# Side-chain substitutions in an antibody Fv against a transposase domain protein

The starting design is an antibody Fv modelled against a Tn5 transposase dimerisation domain-containing protein from Flavobacteriaceae. All structures and changes in binding described here come from computer prediction rather than experiment.

Target: MEVVIKLFLMRFAYAEPELEISSKSCFTEEEEEFLEHQIEQLEGKTEKQKNPYKQKDLKRYVWVIARLGGWKGYESKRHPGITTLWIGLKYFKAAMEGWTISRNVSTR

Starting design: VH: EVQLVQSGAEVKKPGSSVKVSCKASGYTDSYPVVHWVRQAPGQSLEWIGYIVTSRGRTDYNQKFKNRATLTVDNPTNTAYMELSSLRSEDTAFYYCVNNGDDPEYWGQGTLVTVSS VL: DIQLTQSPSTLSASVGDRVTITCRASESSGPDDLTLFTWFQQKPGKAPKLLMYAPGFEQSGVPSRFSGSGSGTEFTLTISSLQPDDFATYYCQQLNWDDISFGQGTKVEVK

The heavy chain lies along the target's Gly70–Arg78 loop and reaches Thr83, Ile87, Lys90 and Tyr91 on a nearby helix. The light chain meets that helix around Trp86 and Lys93, and covers Val4 and Phe8 on the N-terminal helix.

Antibody residues are marked heavy-chain or light-chain and numbered sequentially along each chain, not by an antibody numbering scheme. Unmarked residues belong to the target. Each mutant is made from, and compared with, the best design so far.

1. Heavy-chain Tyr27Trp enlarges a CDR-H1 ring resting on Arg78, and heavy-chain Arg55Lys replaces a CDR-H2 residue that grazes Leu42. The mutant performs about the same in silico and is not kept. The tryptophan still rests on Arg78 and the lysine only brushes Leu68, so neither appears to add much.

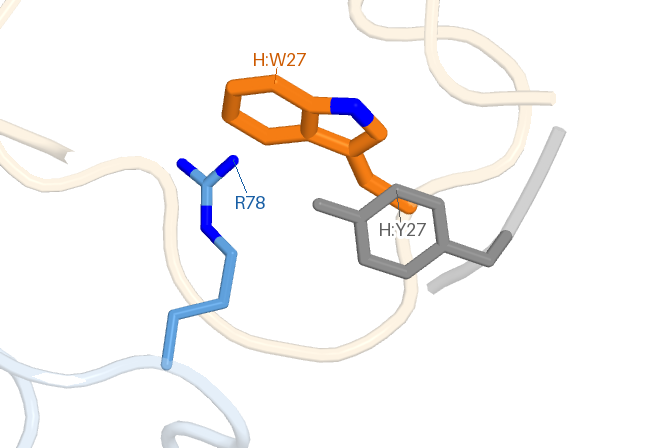
Heavy-chain Tyr27Trp beside Arg78, with the old side chain gray, the new one orange and the target blue. These views use one predicted model apiece and draw its polar contacts as dashes; the text goes by what most predictions agree on, which may be fewer bonds.

2. Heavy-chain Asp29Ser shortens a residue that touches Ser76 and hydrogen-bonds to the Lys77 backbone. Heavy-chain Gly100Leu alters a CDR-H3 residue bonded backbone to backbone with Ile82. The mutant underperforms by a wide margin, and no reliable placement is predicted. Leucine may not fit where the chains approach so closely, though losing the aspartate could also matter.

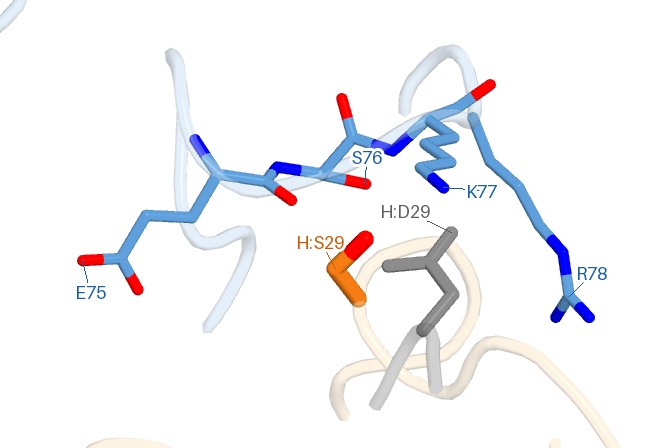
Heavy-chain Asp29Ser, laid onto the earlier design's pose, with Glu75, Ser76, Lys77 and Arg78.

3. Heavy-chain Tyr50Trp changes a CDR-H2 residue that contacts Ile87 and hydrogen-bonds to Lys90, while heavy-chain Asn99Glu changes one whose backbone bonds to Thr83. This mutant outperforms the starting design in silico, and both substitutions are carried forward. The tryptophan spans Trp86, Ile87 and Lys90 and hydrogen-bonds to Tyr91, as heavy-chain Asp59 now does too. The glutamate lies against Thr83. Broader coverage of the helix by the indole is a plausible explanation, although its effect is not isolated.

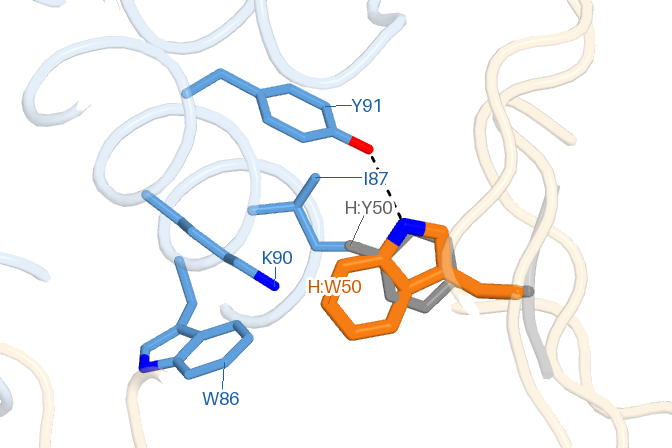
Heavy-chain Tyr50Trp with Trp86, Ile87, Lys90 and Tyr91.

4. Heavy-chain Pro32Glu replaces a CDR-H1 residue lying against Gly70. It comes with heavy-chain Thr28Asn and light-chain Pro31Tyr, at positions lacking steady contact. Together they outperform the best design so far, and all three are kept. The glutamate extends along Gly70, Trp71 and Lys72, hydrogen-bonding to Ser76 and the Lys72 backbone. The asparagine only grazes Lys77, and the tyrosine has no stable partner. A carboxylate suits this basic loop and may outweigh the lost salt bridge between heavy-chain Asp102 and Arg11.

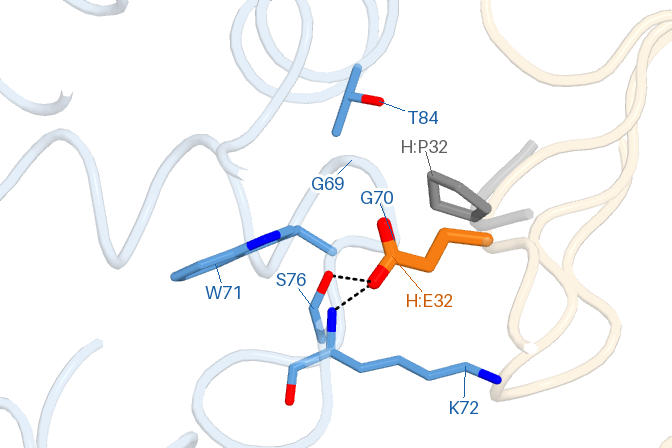
Heavy-chain Pro32Glu with Gly69, Gly70, Trp71, Lys72, Ser76 and Thr84.

5. Light-chain Thr35Val and light-chain Asn96Leu make two polar residues hydrophobic, one in CDR-L1 skimming Val3 and one in CDR-L3 skimming Trp86. In silico, the pair underperforms severely. Both contacts stay marginal, while light-chain Leu34 stops packing against Trp86. The contacts scarcely explain so large a drop; the original residues may help shape their loops.

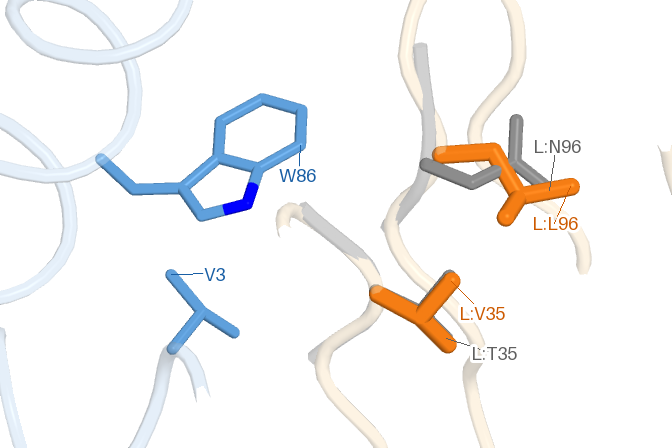
Light-chain Thr35Val and Asn96Leu with Val3 and Trp86.

6. Heavy-chain Tyr27Leu removes a ring now only lightly touching Lys77 and Arg78, and light-chain Asp33Ala removes a salt bridge to Lys93. The mutant underperforms. The leucine just reaches Arg78, the alanine just reaches Val3, and neighbouring light-chain Leu34 loses packing against Trp86 and Lys90. The charge pair may have helped hold CDR-L1 against the helix.

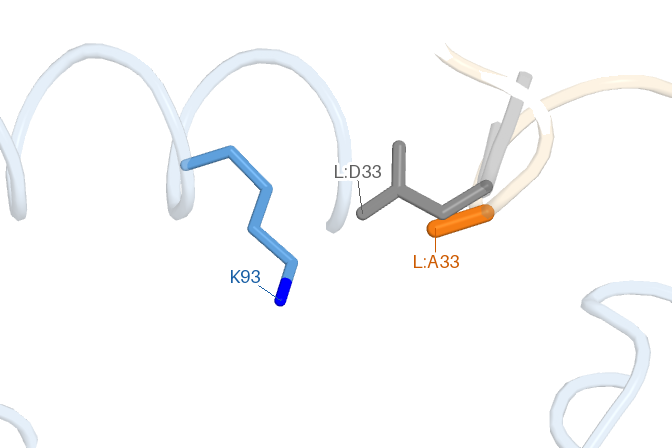
Light-chain Asp33Ala with Lys93.

7. In CDR-L2, light-chain Pro55Leu replaces a residue without steady contact, and light-chain Phe57Leu one that covers Val4 and Phe8. The result underperforms in silico. Yet light-chain Leu55 gains Val4 and Ile5, and light-chain Leu57 retains the ring's partners. Since the contacts show no loss, the cost may lie in giving up proline's rigidity.

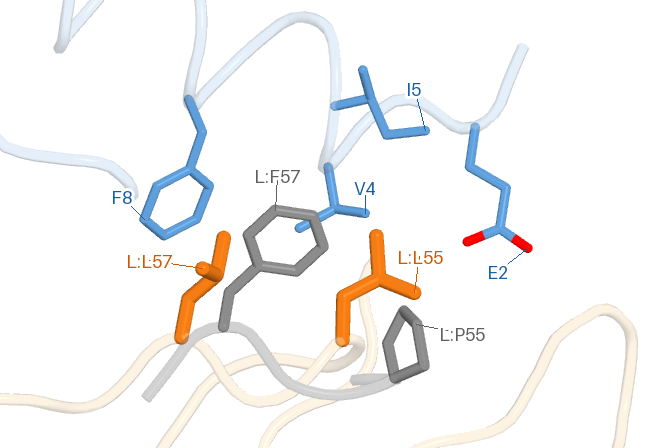
Light-chain Phe57Leu and Pro55Leu with Glu2, Val4, Ile5 and Phe8.

8. Heavy-chain Asn28Val alters a residue grazing Lys77, and heavy-chain Gly100Ala one now without steady contact. Light-chain Leu34Pro replaces a side chain spanning Trp86, Leu89, Lys90 and Lys93. This combination greatly underperforms. The valine finds no partner and the alanine brushes Arg78. The proline keeps the backbone bond to Trp86 but packs only against that residue and Val3, and the salt bridge from light-chain Asp33 disappears. Reduced helix coverage is a likely cause, though this is also another failed mutant lacking heavy-chain Gly100.

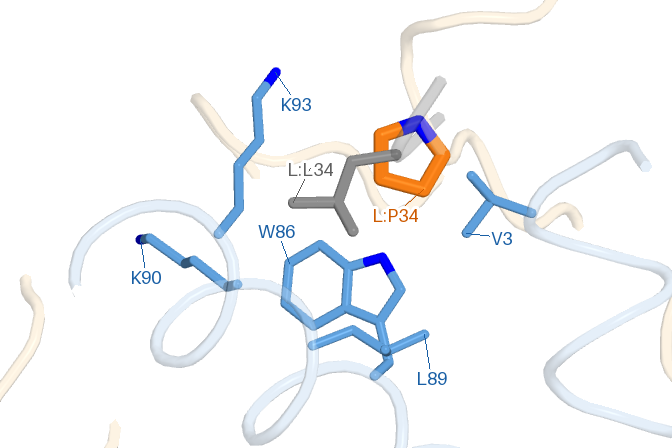
Light-chain Leu34Pro with Val3, Trp86, Leu89, Lys90 and Lys93.

9. Heavy-chain Val52Ile lengthens a CDR-H2 residue that just reaches Gly69, Gly70 and Tyr91. Light-chain Asn96Gly removes a side chain skimming Trp86. The mutant outperforms in silico and becomes the best design so far. The isoleucine settles against those same partners, while the glycine's contact stays slight. Heavy-chain Arg55 gains hydrogen bonds to the Arg67 and Leu68 backbones, and the backbone of heavy-chain Tyr31 bonds to Lys72. The extra carbon probably fills space beside the target's glycines, although freeing the CDR-L3 backbone may contribute.

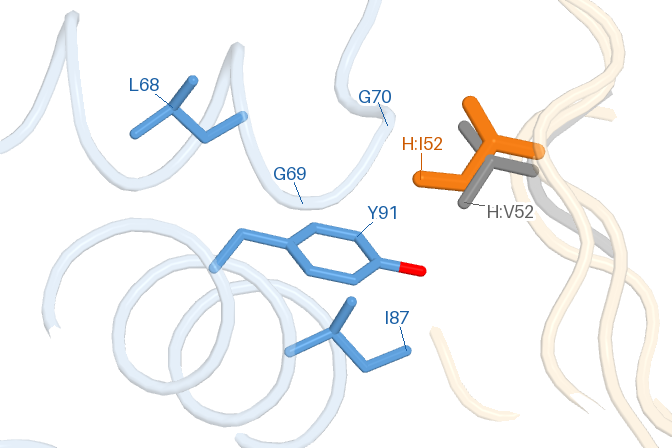
Heavy-chain Val52Ile with Leu68, Gly69, Gly70, Ile87 and Tyr91.

10. Heavy-chain Ser54Leu enlarges a residue brushing Gly70, and heavy-chain Arg55Met replaces the arginine bonded to Arg67 and Leu68. These substitutions underperform. The leucine makes no lasting contact, and the methionine only skims the arginine's partners. Methionine cannot donate hydrogen bonds to the carbonyls at this helix end, which may account for the decline.

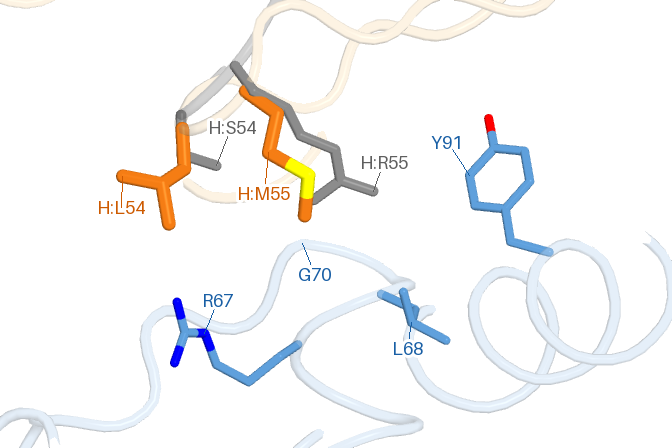
Heavy-chain Arg55Met and Ser54Leu with Arg67, Leu68, Gly70 and Tyr91.

11. Heavy-chain Trp50Val removes the indole covering Trp86, Ile87, Lys90 and Tyr91. Light-chain Tyr31Arg replaces a ring that by now touches and hydrogen-bonds to Glu97. In silico, the mutant underperforms heavily. The arginine forms a salt bridge with Glu97, but the valine hardly reaches Ile87. The new charge pair seems unable to compensate for so much lost packing.

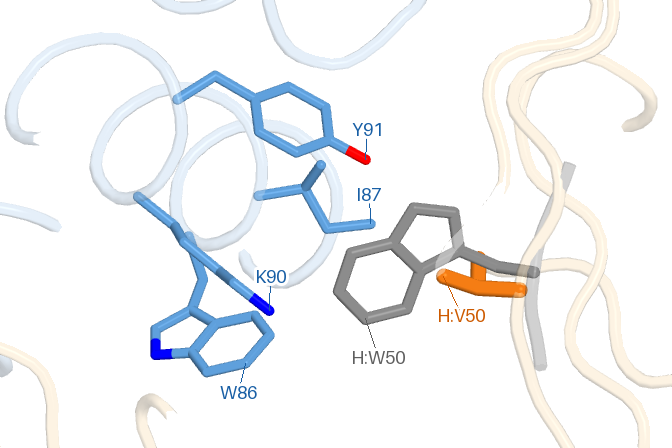
Heavy-chain Trp50Val with Trp86, Ile87, Lys90 and Tyr91.

12. Heavy-chain Asp29Glu lengthens a residue lying against Lys77 and Arg78, heavy-chain Asp102Trp replaces one without steady contact, and light-chain Tyr31Ala removes the ring at Glu97. Performance is essentially unchanged, and the mutant is set aside. The glutamate only grazes Lys77 and the alanine loses contact, but the tryptophan meets Phe8 and Ile82. Gains and losses may cancel, or these contacts may all matter little.

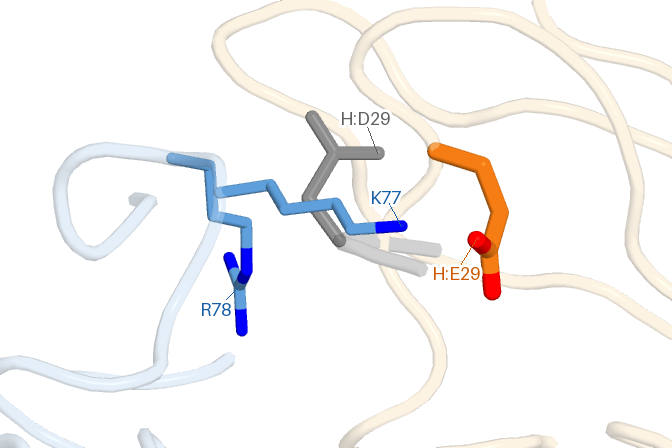
Heavy-chain Asp29Glu with Lys77 and Arg78.

13. Heavy-chain Trp50Tyr returns the helix-spanning indole to the original ring, and heavy-chain Arg57Ala trims a side chain resting on Tyr91. The mutant underperforms the best design so far. The tyrosine contacts only Ile87, the alanine scarcely reaches Tyr91, and heavy-chain Asp59 loses its bond to Tyr91. Both substitutions uncover the same patch, so either could be responsible.

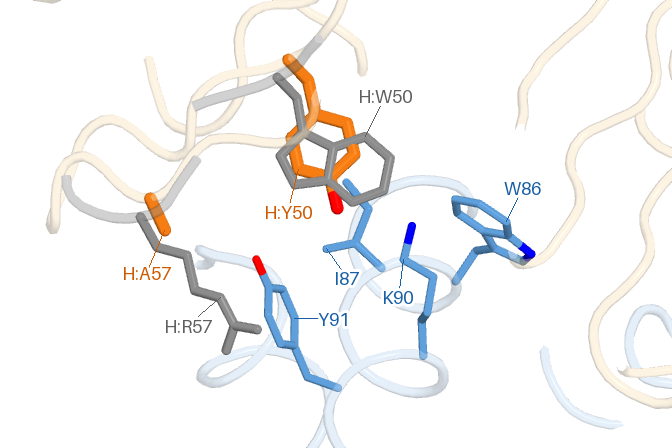
Heavy-chain Trp50Tyr and Arg57Ala with Trp86, Ile87, Lys90 and Tyr91.

14. Heavy-chain Glu32Asp shortens the residue that hydrogen-bonds to Lys72 and Ser76 and now also pairs with Arg78. Heavy-chain Trp50Phe shrinks the ring over Trp86 to Tyr91, and heavy-chain Glu99Ser shortens the residue against Thr83. The three together underperform in silico. The aspartate keeps the Ser76 bond but loses the Lys72 bond and the salt bridge. The phenylalanine touches only Ile87, and the serine just brushes Thr83. Each replacement appears too small to do its predecessor's job.

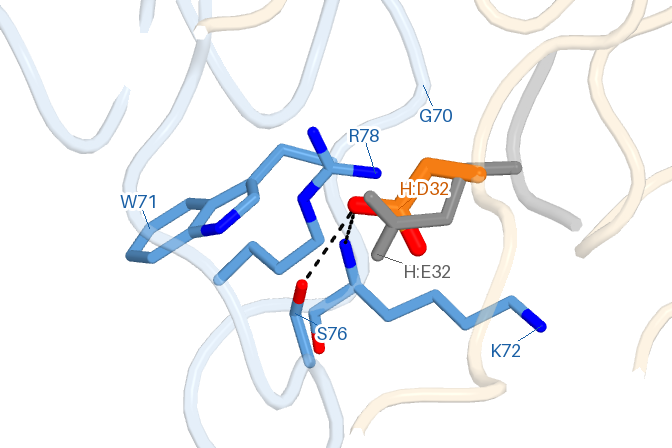
Heavy-chain Glu32Asp with Gly70, Trp71, Lys72, Ser76 and Arg78.

15. Heavy-chain Glu32Gln neutralises the carboxylate engaging Lys72, Ser76 and Arg78, while light-chain Thr35Asn alters a residue skimming Met1 and Val3. This pair underperforms. The glutamine keeps its packing and the Lys72 backbone bond but loses the Ser76 bond and the Arg78 salt bridge; the asparagine only grazes Val3. Taken with the aspartate mutant, this suggests that the loop favors both charge and reach, though neither is tested alone.

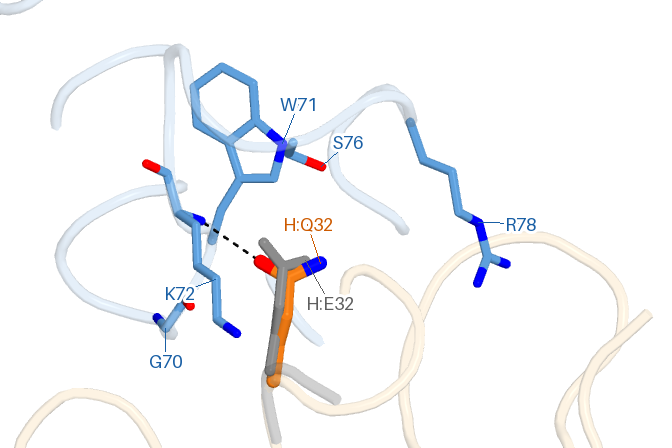
Heavy-chain Glu32Gln with Gly70, Trp71, Lys72, Ser76 and Arg78.

16. Light-chain Tyr31Leu replaces the partner of Glu97, and light-chain Leu34Phe enlarges the residue spanning Trp86 to Lys93. Light-chain Tyr53Asp changes a framework ring lying against Phe8 and Ile82. In silico, the mutant underperforms. The leucine loses contact, the phenylalanine keeps the old partners and adds Val3, and the aspartate retains only Ile82. Placing a charge on this hydrophobic patch is a plausible cause.

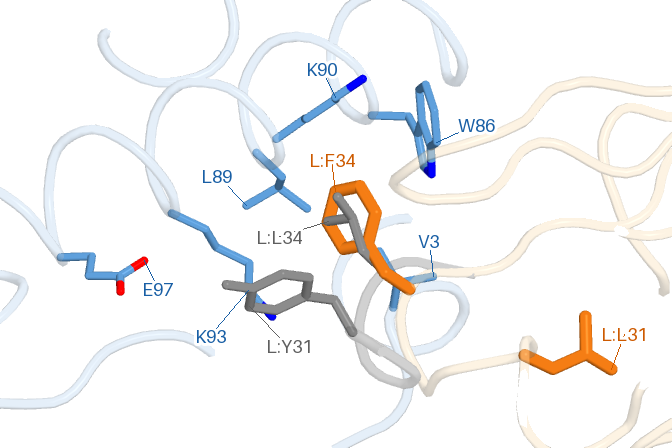
Light-chain Leu34Phe and Tyr31Leu with Val3, Trp86, Leu89, Lys90, Lys93 and Glu97.

17. Heavy-chain Tyr31Lys alters a residue whose backbone bonds to Lys72. Light-chain Tyr31Arg replaces the ring at Glu97, and light-chain Thr35Ser trims the residue near Met1 and Val3. The combination underperforms. The lysine only grazes Lys72, and the serine only Val3. The arginine pairs with Glu97 but also lies close to Lys93, so added positive charge may be unwelcome beside the target's lysines.

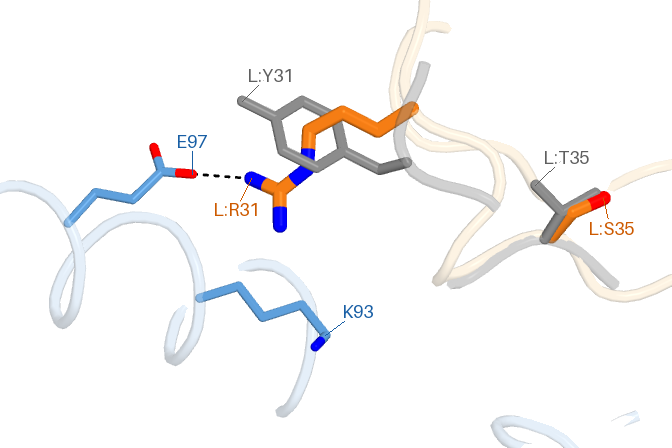
Light-chain Tyr31Arg and Thr35Ser with Lys93 and Glu97.

18. Light-chain Tyr31Phe removes the hydroxyl from the residue bonded to Glu97, and light-chain Phe57Leu replaces the ring over Val4, Ile5 and Phe8. The mutant roughly matches the best design so far in silico and is not adopted. The phenylalanine loses Glu97, while the leucine contacts Val4, Leu7, Phe8 and Ile82. The Glu97 bond thus looks dispensable and the leucine acceptable, which points tentatively to light-chain Pro55Leu as the problem in mutant 7.

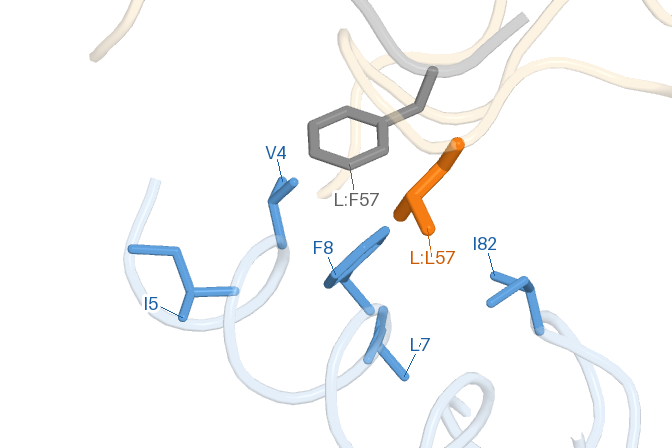
Light-chain Phe57Leu with Val4, Ile5, Leu7, Phe8 and Ile82.

The best design overall is mutant 9, which far outperforms the starting design in silico and has a confidently predicted interface. It carries heavy-chain Thr28Asn, Pro32Glu, Tyr50Trp, Val52Ile and Asn99Glu, with light-chain Pro31Tyr and Asn96Gly.

Final design: VH: EVQLVQSGAEVKKPGSSVKVSCKASGYNDSYEVVHWVRQAPGQSLEWIGWIITSRGRTDYNQKFKNRATLTVDNPTNTAYMELSSLRSEDTAFYYCVNEGDDPEYWGQGTLVTVSS VL: DIQLTQSPSTLSASVGDRVTITCRASESSGYDDLTLFTWFQQKPGKAPKLLMYAPGFEQSGVPSRFSGSGSGTEFTLTISSLQPDDFATYYCQQLGWDDISFGQGTKVEVK

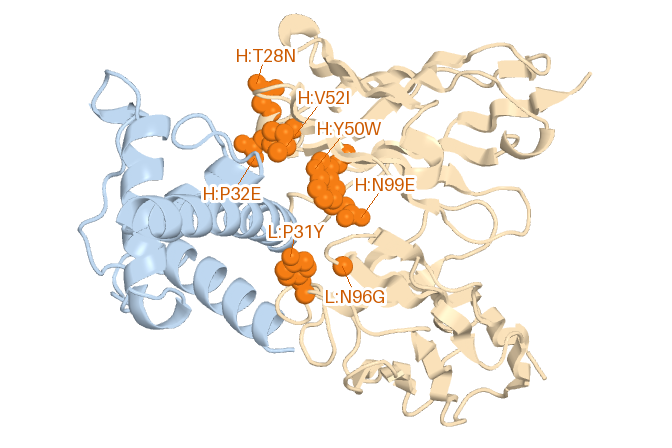
The final complex, with the target pale blue, the antibody pale orange and side chains that differ from the start as orange spheres.

Although most substitutions are tested in groups, the predictions favor a consistent pattern. The helix face from Trp86 to Lys93 prefers broad packing from heavy-chain Trp50 and light-chain Leu34, with light-chain Asp33 pairing with Lys93. The basic loop from Lys72 to Arg78 favors a long acidic side chain, heavy-chain Glu32. Between loop and helix, heavy-chain Ile52 fills space beside Gly69, Gly70 and Tyr91, and heavy-chain Arg55 donates hydrogen bonds to the Arg67 and Leu68 backbones. The patch around Val4, Phe8 and Ile82 suits nonpolar or aromatic cover from light-chain Tyr53 and Phe57, with leucine apparently tolerated at light-chain position 57.

The predictions disfavor smaller residues at heavy-chain position 50, a shorter or neutral residue at heavy-chain position 32, added positive charge near the target's lysines, and charge on the hydrophobic patch. They also suggest keeping heavy-chain Gly100, light-chain Thr35 and light-chain Pro55, and avoiding leucine at light-chain position 96, since residues with little direct contact may still shape the loops that carry the interface.